An exposed β-strand beside a helix poses a double chemical problem: a binder must replace the water on the strand's polar backbone while covering the nonpolar side chains nearby. The target here was a Roadblock/LAMTOR2 domain-containing protein from Myxococcia, possibly one domain of it, and the binder was a 94-residue miniprotein. All structures and outcomes were computed, and none was checked by experiment.

Target sequence: MDFRDHLQKIAEGVDGTLFATLMGYDGVAVAEFQADTNGEAQIDVPSLLVEYSAVLAQITRNASPDAGKLEELSMKSERLTTIIRPVSQEYFLALALRPEANAGKGRYLLRINAPKIQQDLH

Starting binder sequence: SKIRMFVRFNNDDDDDYRIIIEAEKEDDEIYVAIEIKDKKKGESSIYVFTYRKDKDGKKIVKIDEVTVEWKGKPIKVKDLEKLAEEVVKFLINN

In silico complex, binder last:
Amino acid sequence: MDFRDHLQKIAEGVDGTLFATLMGYDGVAVAEFQADTNGEAQIDVPSLLVEYSAVLAQITRNASPDAGKLEELSMKSERLTTIIRPVSQEYFLALALRPEANAGKGRYLLRINAPKIQQDLH
Amino acid sequence: SKIRMFVRFNNDDDDDYRIIIEAEKEDDEIYVAIEIKDKKKGESSIYVFTYRKDKDGKKIVKIDEVTVEWKGKPIKVKDLEKLAEEVVKFLINN
């Protein structure tokens, strides 16, 4: 059971990864991996993801029971791409990438690794 | 500047549909497109909501709504605007 190893493998699979985490909707990270960025594009991604966790809980809880379960969320700006995939009712995976990175590959890696991480949460 | 957001929900209960949300914030306008896709019948509808800050700059108000239907009627109309508003809150808090 090594969540950091899963996160590191995901991060290494996408050139331009800045940060990967397994985080609770309460904003507490279970594990994280920070890539070497050579000082470039210093956004405080961990703090941003904590802010995201509260809003994600709001979207899931208040949006509509009829919408079903959140499967994926991503944000893309000029400075950052963030991809989020829930793995359970309590936790989600997040991957932060440079804007020029291959977001499709990031989405794929989160999708194939989410069941593996969910198994280890039990 | 421009921020784009993508959200996907999956409903496997009695309704068996998927909701796909694409949203874009550009300057003071926010577009939220919600597609409801019936996974069995292939029917879908797309709701596009447009929001902007009011004249006082203190709150975001809806200024337009367009619906495009594909092969049928919307699976669920109730609470779609509430869902769009939650997405707007997410974009604004970014």

In the starting model, the binder's first strand paired with the target strand running from Lys69 to Ser77, while its helix lay against the target's Tyr52, Val55, Ile59 and Asn62. Each step edited the best design so far, called the parent.

## Step 1: I3F and F9H

The binder's loop residue Ile3 grazed target Met75, Lys76 and Ser77, while Phe9, in the first strand, packed against target Ile59, Ala67, Lys69 and Leu70. With I3F and F9H, predicted binding was greatly reduced. No reliable pose emerged. Polar histidine may have suited the largely nonpolar patch poorly, though either edit could have been responsible.

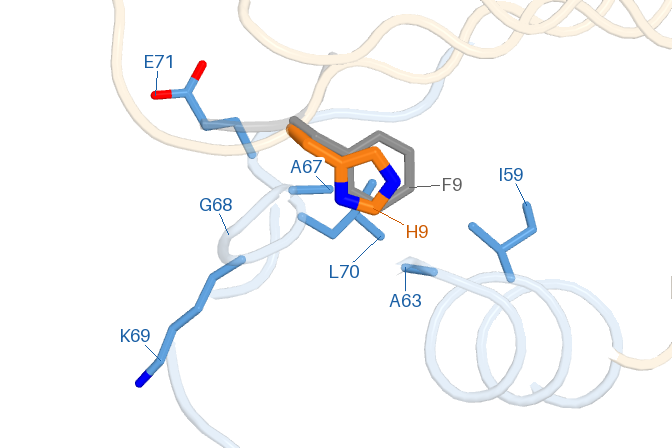
F9H near target Ile59, Ala67 and Leu70, with the old side chain gray, the new one orange and target residues blue. Only one of the repeated predictions is pictured each time, with dashes for its possible hydrogen bonds; the description keeps to bonds found in a majority of the models.

## Step 2: R4W and N10E

R4W and N10E altered binder strand residues whose backbones hydrogen-bonded to target Lys76 and Lys69, respectively. The pair sharply reduced predicted binding and left the pose uncertain. Both new residues could in principle make those bonds, so the trouble perhaps lay in tryptophan's bulk or in repulsion between glutamate and target Glu71.

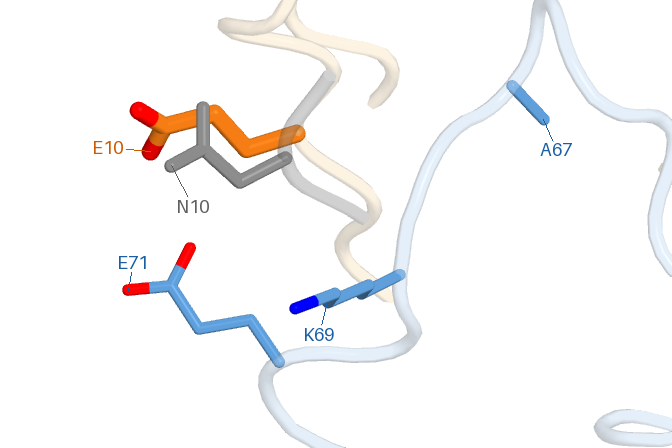
N10E beside target Ala67, Lys69 and Glu71.

## Step 3: F9Y and F90R

F9Y added a hydroxyl to the binder ring beside target Ile59 and Leu70. F90R replaced a helix residue that covered target Tyr52, Val55, Leu56, Ile59, Leu73 and Met75. Predicted binding was again much reduced, with no dependable pose. Both edits brought polar groups to nonpolar surfaces, where shedding water was probably costly.

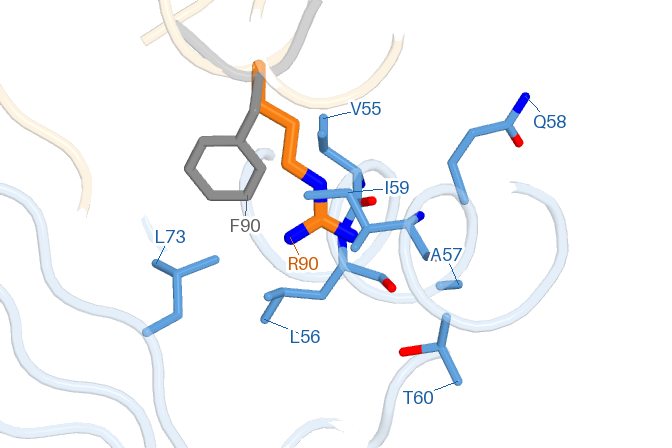
F90R laid onto the parent's pose, near target Val55, Leu56, Ile59 and Leu73.

## Step 4: I3L and F90M

I3L reshaped the binder side chain skimming target Met75 to Ser77, and F90M removed the ring from the patch around target Val55. Predicted binding was essentially unchanged, so the parent stayed. Leu3 packed against target Met75 and Ser77, while Met90 kept the phenylalanine's partners except Leu56 and Ile59. A flexible nonpolar chain seemed an adequate substitute, at least in this combination.

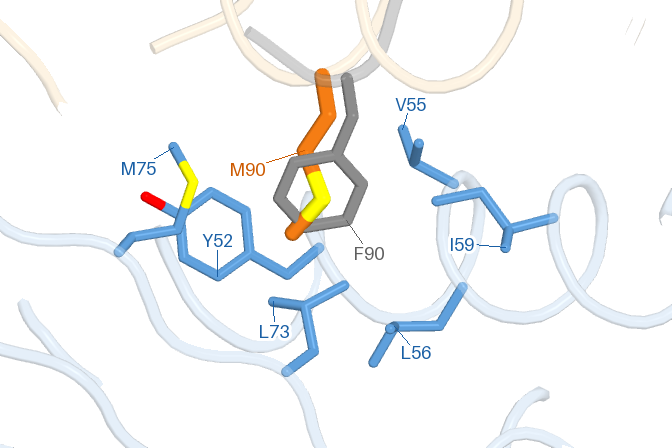
F90M among target Tyr52, Val55, Leu56, Ile59, Leu73 and Met75.

## Step 5: K2L and F90W

Binder Lys2, in a loop, lightly touched target Lys76, Ser77 and Glu78, and Phe90 occupied its nonpolar patch. K2L with F90W left predicted binding severely reduced. The complex could not be placed confidently. Tryptophan may have been too large, although losing a positive charge near target Glu78 could also have mattered.

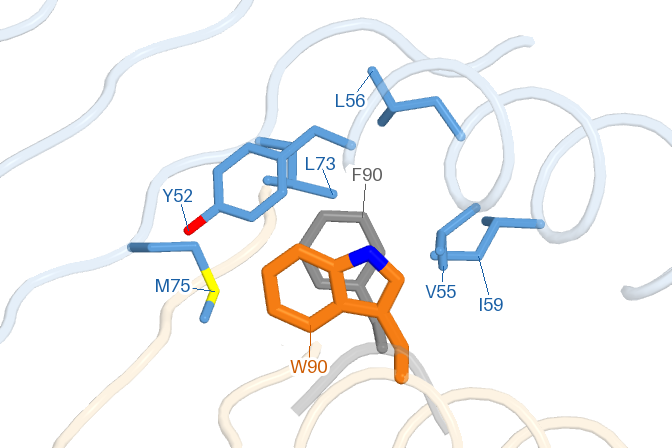
F90W laid onto the parent's pose, near target Tyr52, Val55, Ile59 and Met75.

## Step 6: Y17I and K82E

Tyr17, in the binder's second strand, packed against target Asp66 and hydrogen-bonded to its backbone. The helix residue Lys82 did likewise with target Asn62. Y17I and K82E together reduced predicted binding, and no trustworthy pose remained. Neither new side chain could ordinarily donate a hydrogen bond, a plausible handicap beside backbone carbonyls.

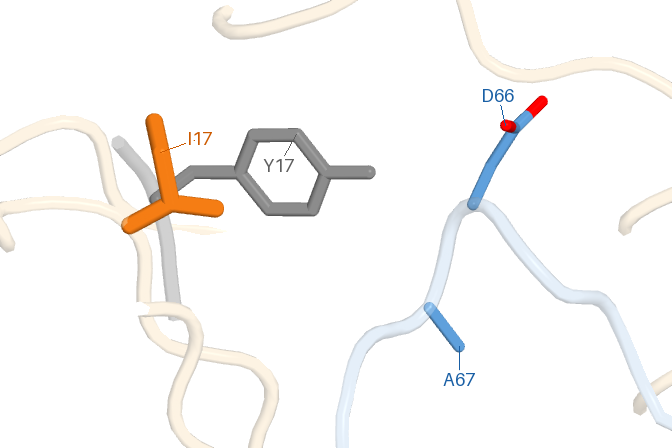
Y17I laid onto the parent's pose, beside target Asp66 and Ala67.

## Step 7: N10V

N10V changed the binder residue paired through its backbone with target Lys69. Predicted binding was reduced. Val10 kept that bond and packed against target Glu71, but binder Phe9 lost target Ile59, and other packing around target Ala67 rearranged. Valine generally suits strands, and these mixed changes did not clearly explain the result.

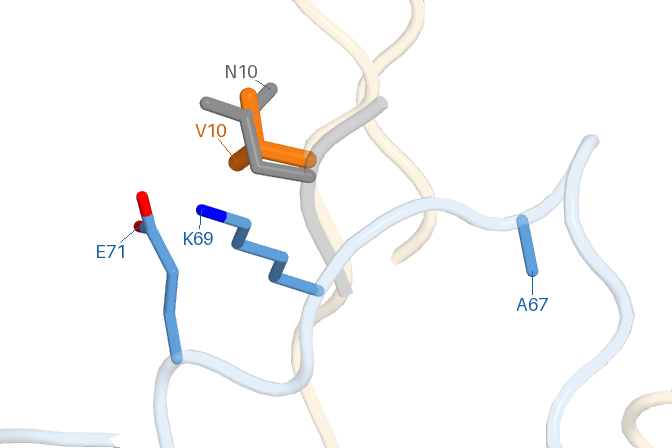
N10V near target Ala67, Lys69 and Glu71.

## Step 8: E86R

Glu86, on the binder's helix, only brushed target Gln58, Ile59 and Asn62. Reversing its charge with E86R reduced predicted binding and gave no convincing pose. Such light contacts offered little explanation, though the longer arginine may have crowded the facing helix.

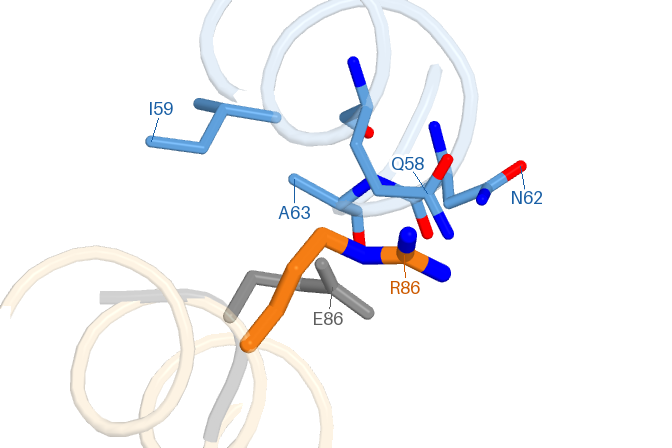
E86R laid onto the parent's pose, near target Gln58, Ile59 and Asn62.

## Step 9: F6K and N93K

Binder Phe6 paired through its backbone with target Ser74, and Asn93, late in the helix, grazed target Glu51. F6K and N93K improved predicted binding, and both entered the new parent. Lys6 kept the backbone bond, Lys93 made no lasting target contact, and binder Phe90 lost target Leu56. Added positive charge might have complemented target Glu51 and Glu72, but no salt bridge appeared to support that idea or single out either edit.

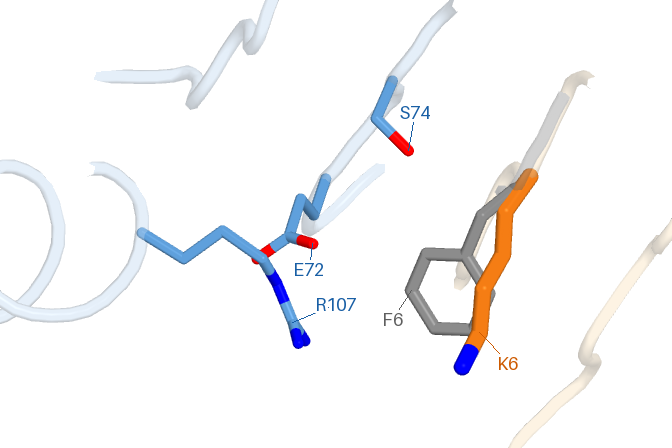
F6K near target Glu72, Ser74 and Arg107.

## Step 10: I3L

I3L was now tried alone, where binder Ile3 still skimmed target Met75, Lys76 and Ser77. On this parent, predicted binding was reduced. Leu3 packed against target Met75 and Ser77, as in step 4, so the contacts did not account for the loss. Closer packing was no guarantee of a better design.

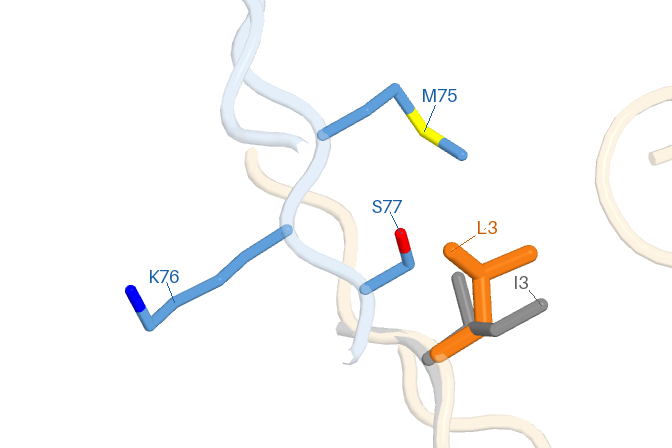
I3L beside target Met75, Lys76 and Ser77.

## Step 11: F90L

F90L shrank the binder ring that now rested on target Tyr52, Val55 and Met75. Predicted binding was improved, and this design became the parent. Leu90 packed against target Tyr52, Val55 and Ile59. Nearby, binder Lys89 reached target Val55 and Lys93 reached target Glu51 and Tyr52, although binder Glu86 lost target Asn62. A compact nonpolar side chain probably let the helix settle more favorably.

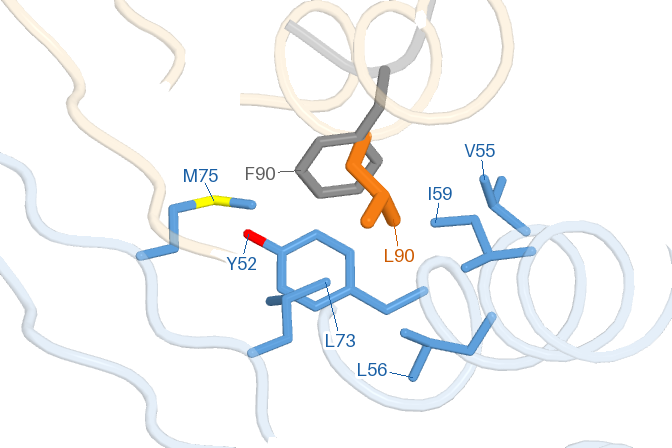
F90L among target Tyr52, Val55, Ile59 and Met75.

## Step 12: M5L and P74I

Met5, in the binder's first strand, packed against target Leu73 and Met75, while its loop residue Pro74 hardly touched target Asp66. Combining M5L and P74I reduced predicted binding. Leu5 kept the same partners and Ile74 had no stable ones, while binder Asn10 lost target Glu71 and Lys93 lost target Tyr52. Branching in the strand or a loop loosened by losing proline could have shifted the fit.

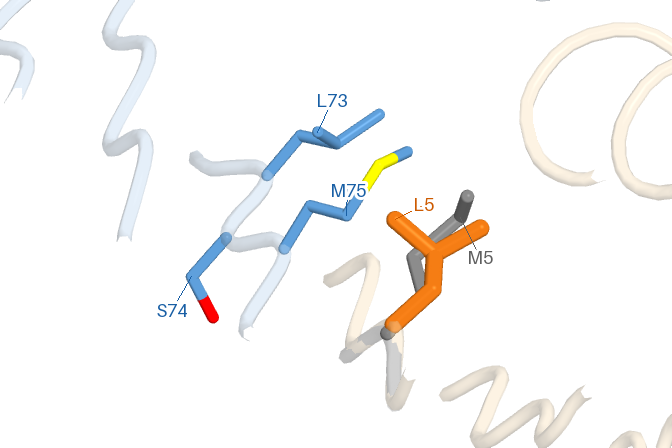
M5L beside target Leu73, Ser74 and Met75.

## Step 13: L83I

L83I moved the branch point of a binder helix residue in faint contact with target Ile59. The result was reduced predicted binding. Ile83 made no persistent target contact, and binder Lys93 lost target Tyr52, despite some new packing along the target strand. Isoleucine's lower preference for helices was a possible cause.

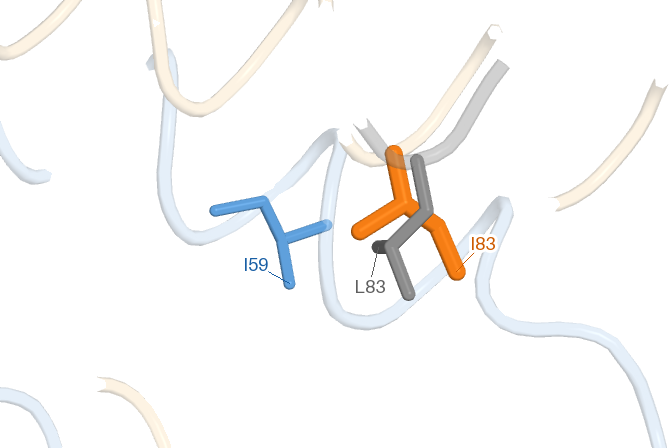
L83I near target Ile59.

## Step 14: N10V and W70F

Binder Asn10 paired with target Lys69 and by now packed against target Glu71, whereas the binder's loop residue Trp70 had no steady partner on the target. With N10V and W70F, predicted binding was improved, and both edits were carried forward.

Val10 kept the asparagine's contacts and Phe70 stayed off the interface, but the pose shifted. Binder Val7 gained target Leu70, Met5 lost target Leu73, and Ile21 replaced Ile19 against target Ala67. Binder Arg8 packed against target Glu71 and no longer sat near the like charge of target Arg107. This repositioning may have helped. Since N10V alone had reduced predicted binding on an earlier parent, the gain could have depended on W70F, the intervening edits or both.

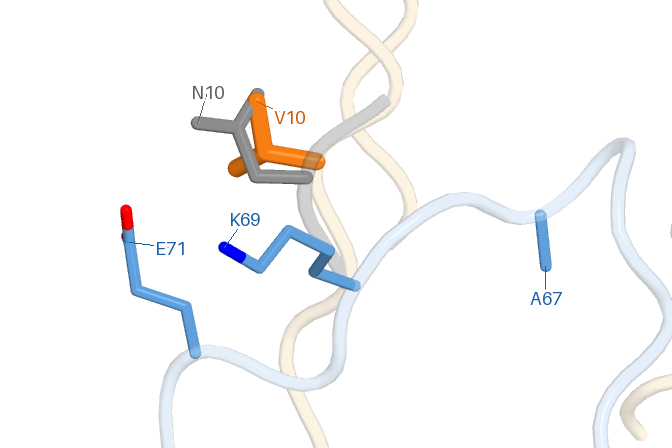
N10V alongside target Ala67, Lys69 and Glu71.

## Step 15: N94Q

The binder's terminal Asn94 packed against target Val55 and hydrogen-bonded to target Gln58. N94Q left predicted binding about the same and was not kept. Gln94 made the same contacts, suggesting that the chain end could accommodate an amide of either length.

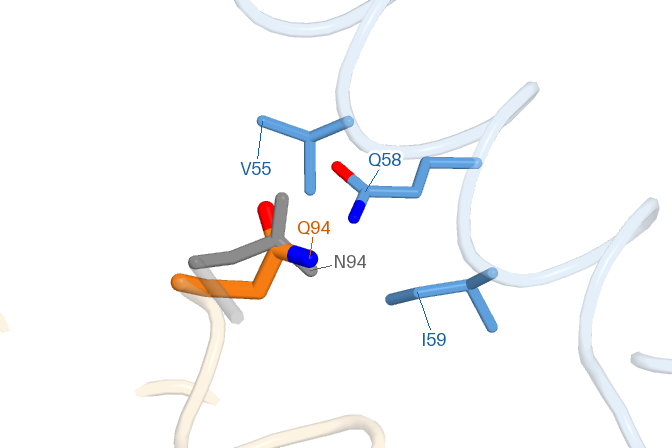
N94Q near target Val55, Gln58 and Ile59.

## Step 16: R8L and E86M

Binder Arg8 formed backbone bonds with target Glu71 and Glu72 and a salt bridge with Glu71, while binder Glu86 now hydrogen-bonded to target Ser64. R8L and E86M greatly reduced predicted binding. Leu8 kept only the backbone bonds, and Met86 packed against target Gln58, Ile59 and Asn62. The pose moved, and binder Val7, Phe9 and Asn11 lost target Leu70, Ala63 and Asp66, respectively. The new packing apparently could not replace the polar interactions.

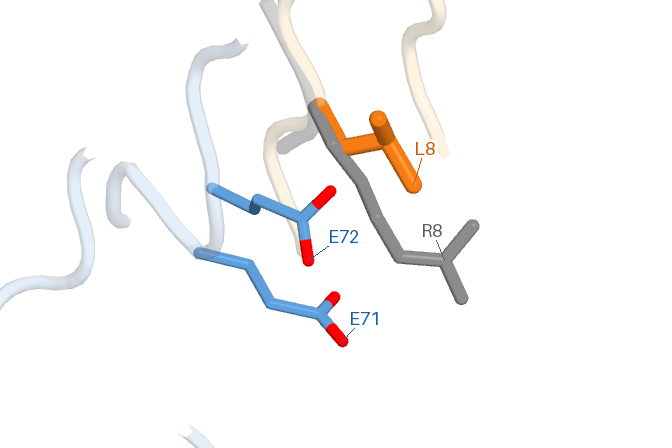
R8L beside target Glu71 and Glu72.

## Step 17: R4H and L90H

Binder Arg4 paired with and packed against target Lys76, and Leu90 had come to rest on target Asn62 and Ala63. After R4H and L90H, predicted binding was strongly reduced. His4 retained the backbone bond but not the packing, and binder Val7 lost target Leu70. His90 kept leucine's partners and added a hydrogen bond to the backbone of target Asn62. That bond may not have repaid the lost packing or the cost of burying a polar ring.

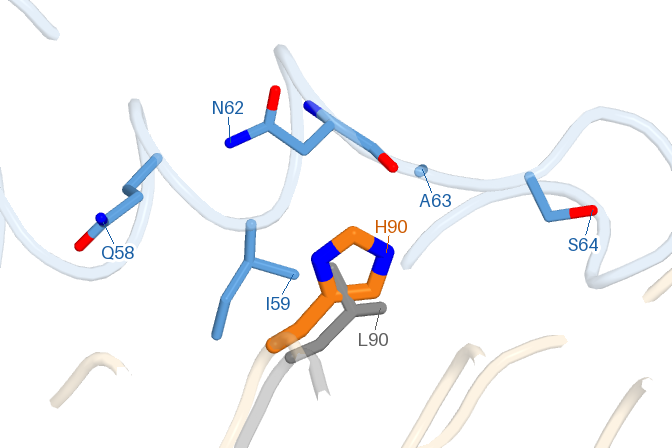
L90H near target Ile59, Asn62 and Ala63.

## Step 18: N11H and I21E

Binder Asn11 hydrogen-bonded to the backbone of target Asp66 and packed against target Gly68, while Ile21, in the second strand, covered target Ala67. Predicted binding was drastically reduced by N11H with I21E, and no credible pose was found. Histidine may have fitted the loop poorly, or glutamate may have buried a charge against alanine and disturbed the binder's own packing.

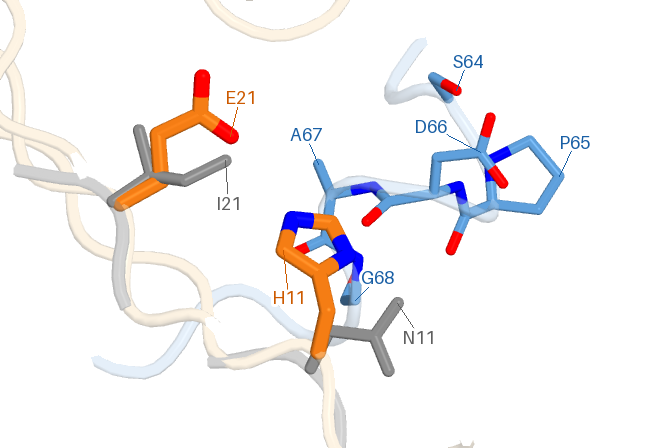
N11H and I21E laid onto the parent's pose, near target Asp66, Ala67 and Gly68.

## What the predictions favored

The best design came from step 14 and carried F6K, N10V, W70F, F90L and N93K. Its modelled interface was confident, and its predicted binding was greatly improved over the start.

Final binder sequence: SKIRMKVRFVNDDDDDYRIIIEAEKEDDEIYVAIEIKDKKKGESSIYVFTYRKDKDGKKIVKIDEVTVEFKGKPIKVKDLEKLAEEVVKLLIKN

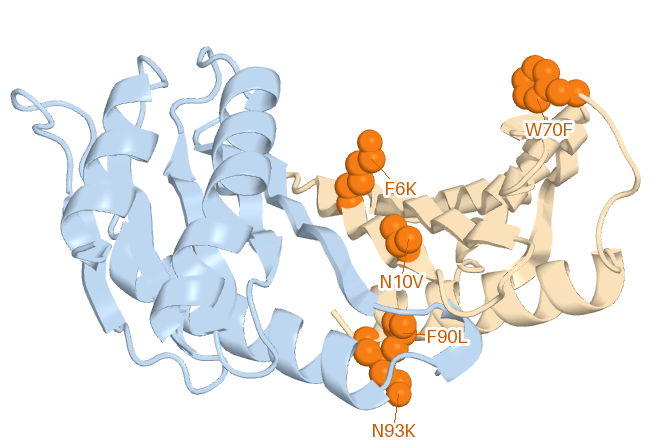
The final complex, with the target pale blue, the binder pale orange and side chains that differ from the start as orange spheres.

The predictions favored a binder strand whose positions 4, 6, 8 and 10 paired through the backbone with target Lys76, Ser74, Glu72, Glu71 and Lys69. Between them, nonpolar Met5, Val7 and Phe9 covered target Met75, Leu73, Leu70 and Ile59, while binder Ile21 and Leu83 covered target Ala67. The binder's polar anchors were Arg8 to target Glu71, Asn11 to the target Asp66 backbone, Glu86 to target Ser64, and an amide at position 94 to target Gln58. Binder position 90 did best with a medium-sized nonpolar side chain, leucine being the only carried edit tested alone on the parent it improved.

The predictions disfavored polar groups at binder positions 9 and 21, polar or oversized side chains at 90, and nonpolar replacements for Arg8 and Glu86, although those warnings came from paired edits. Single edits argued against arginine at 86, isoleucine at 83 and leucine at 3. Overall, the models favored intact strand pairing, snug nonpolar packing and well-placed polar partners over simply adding contacts.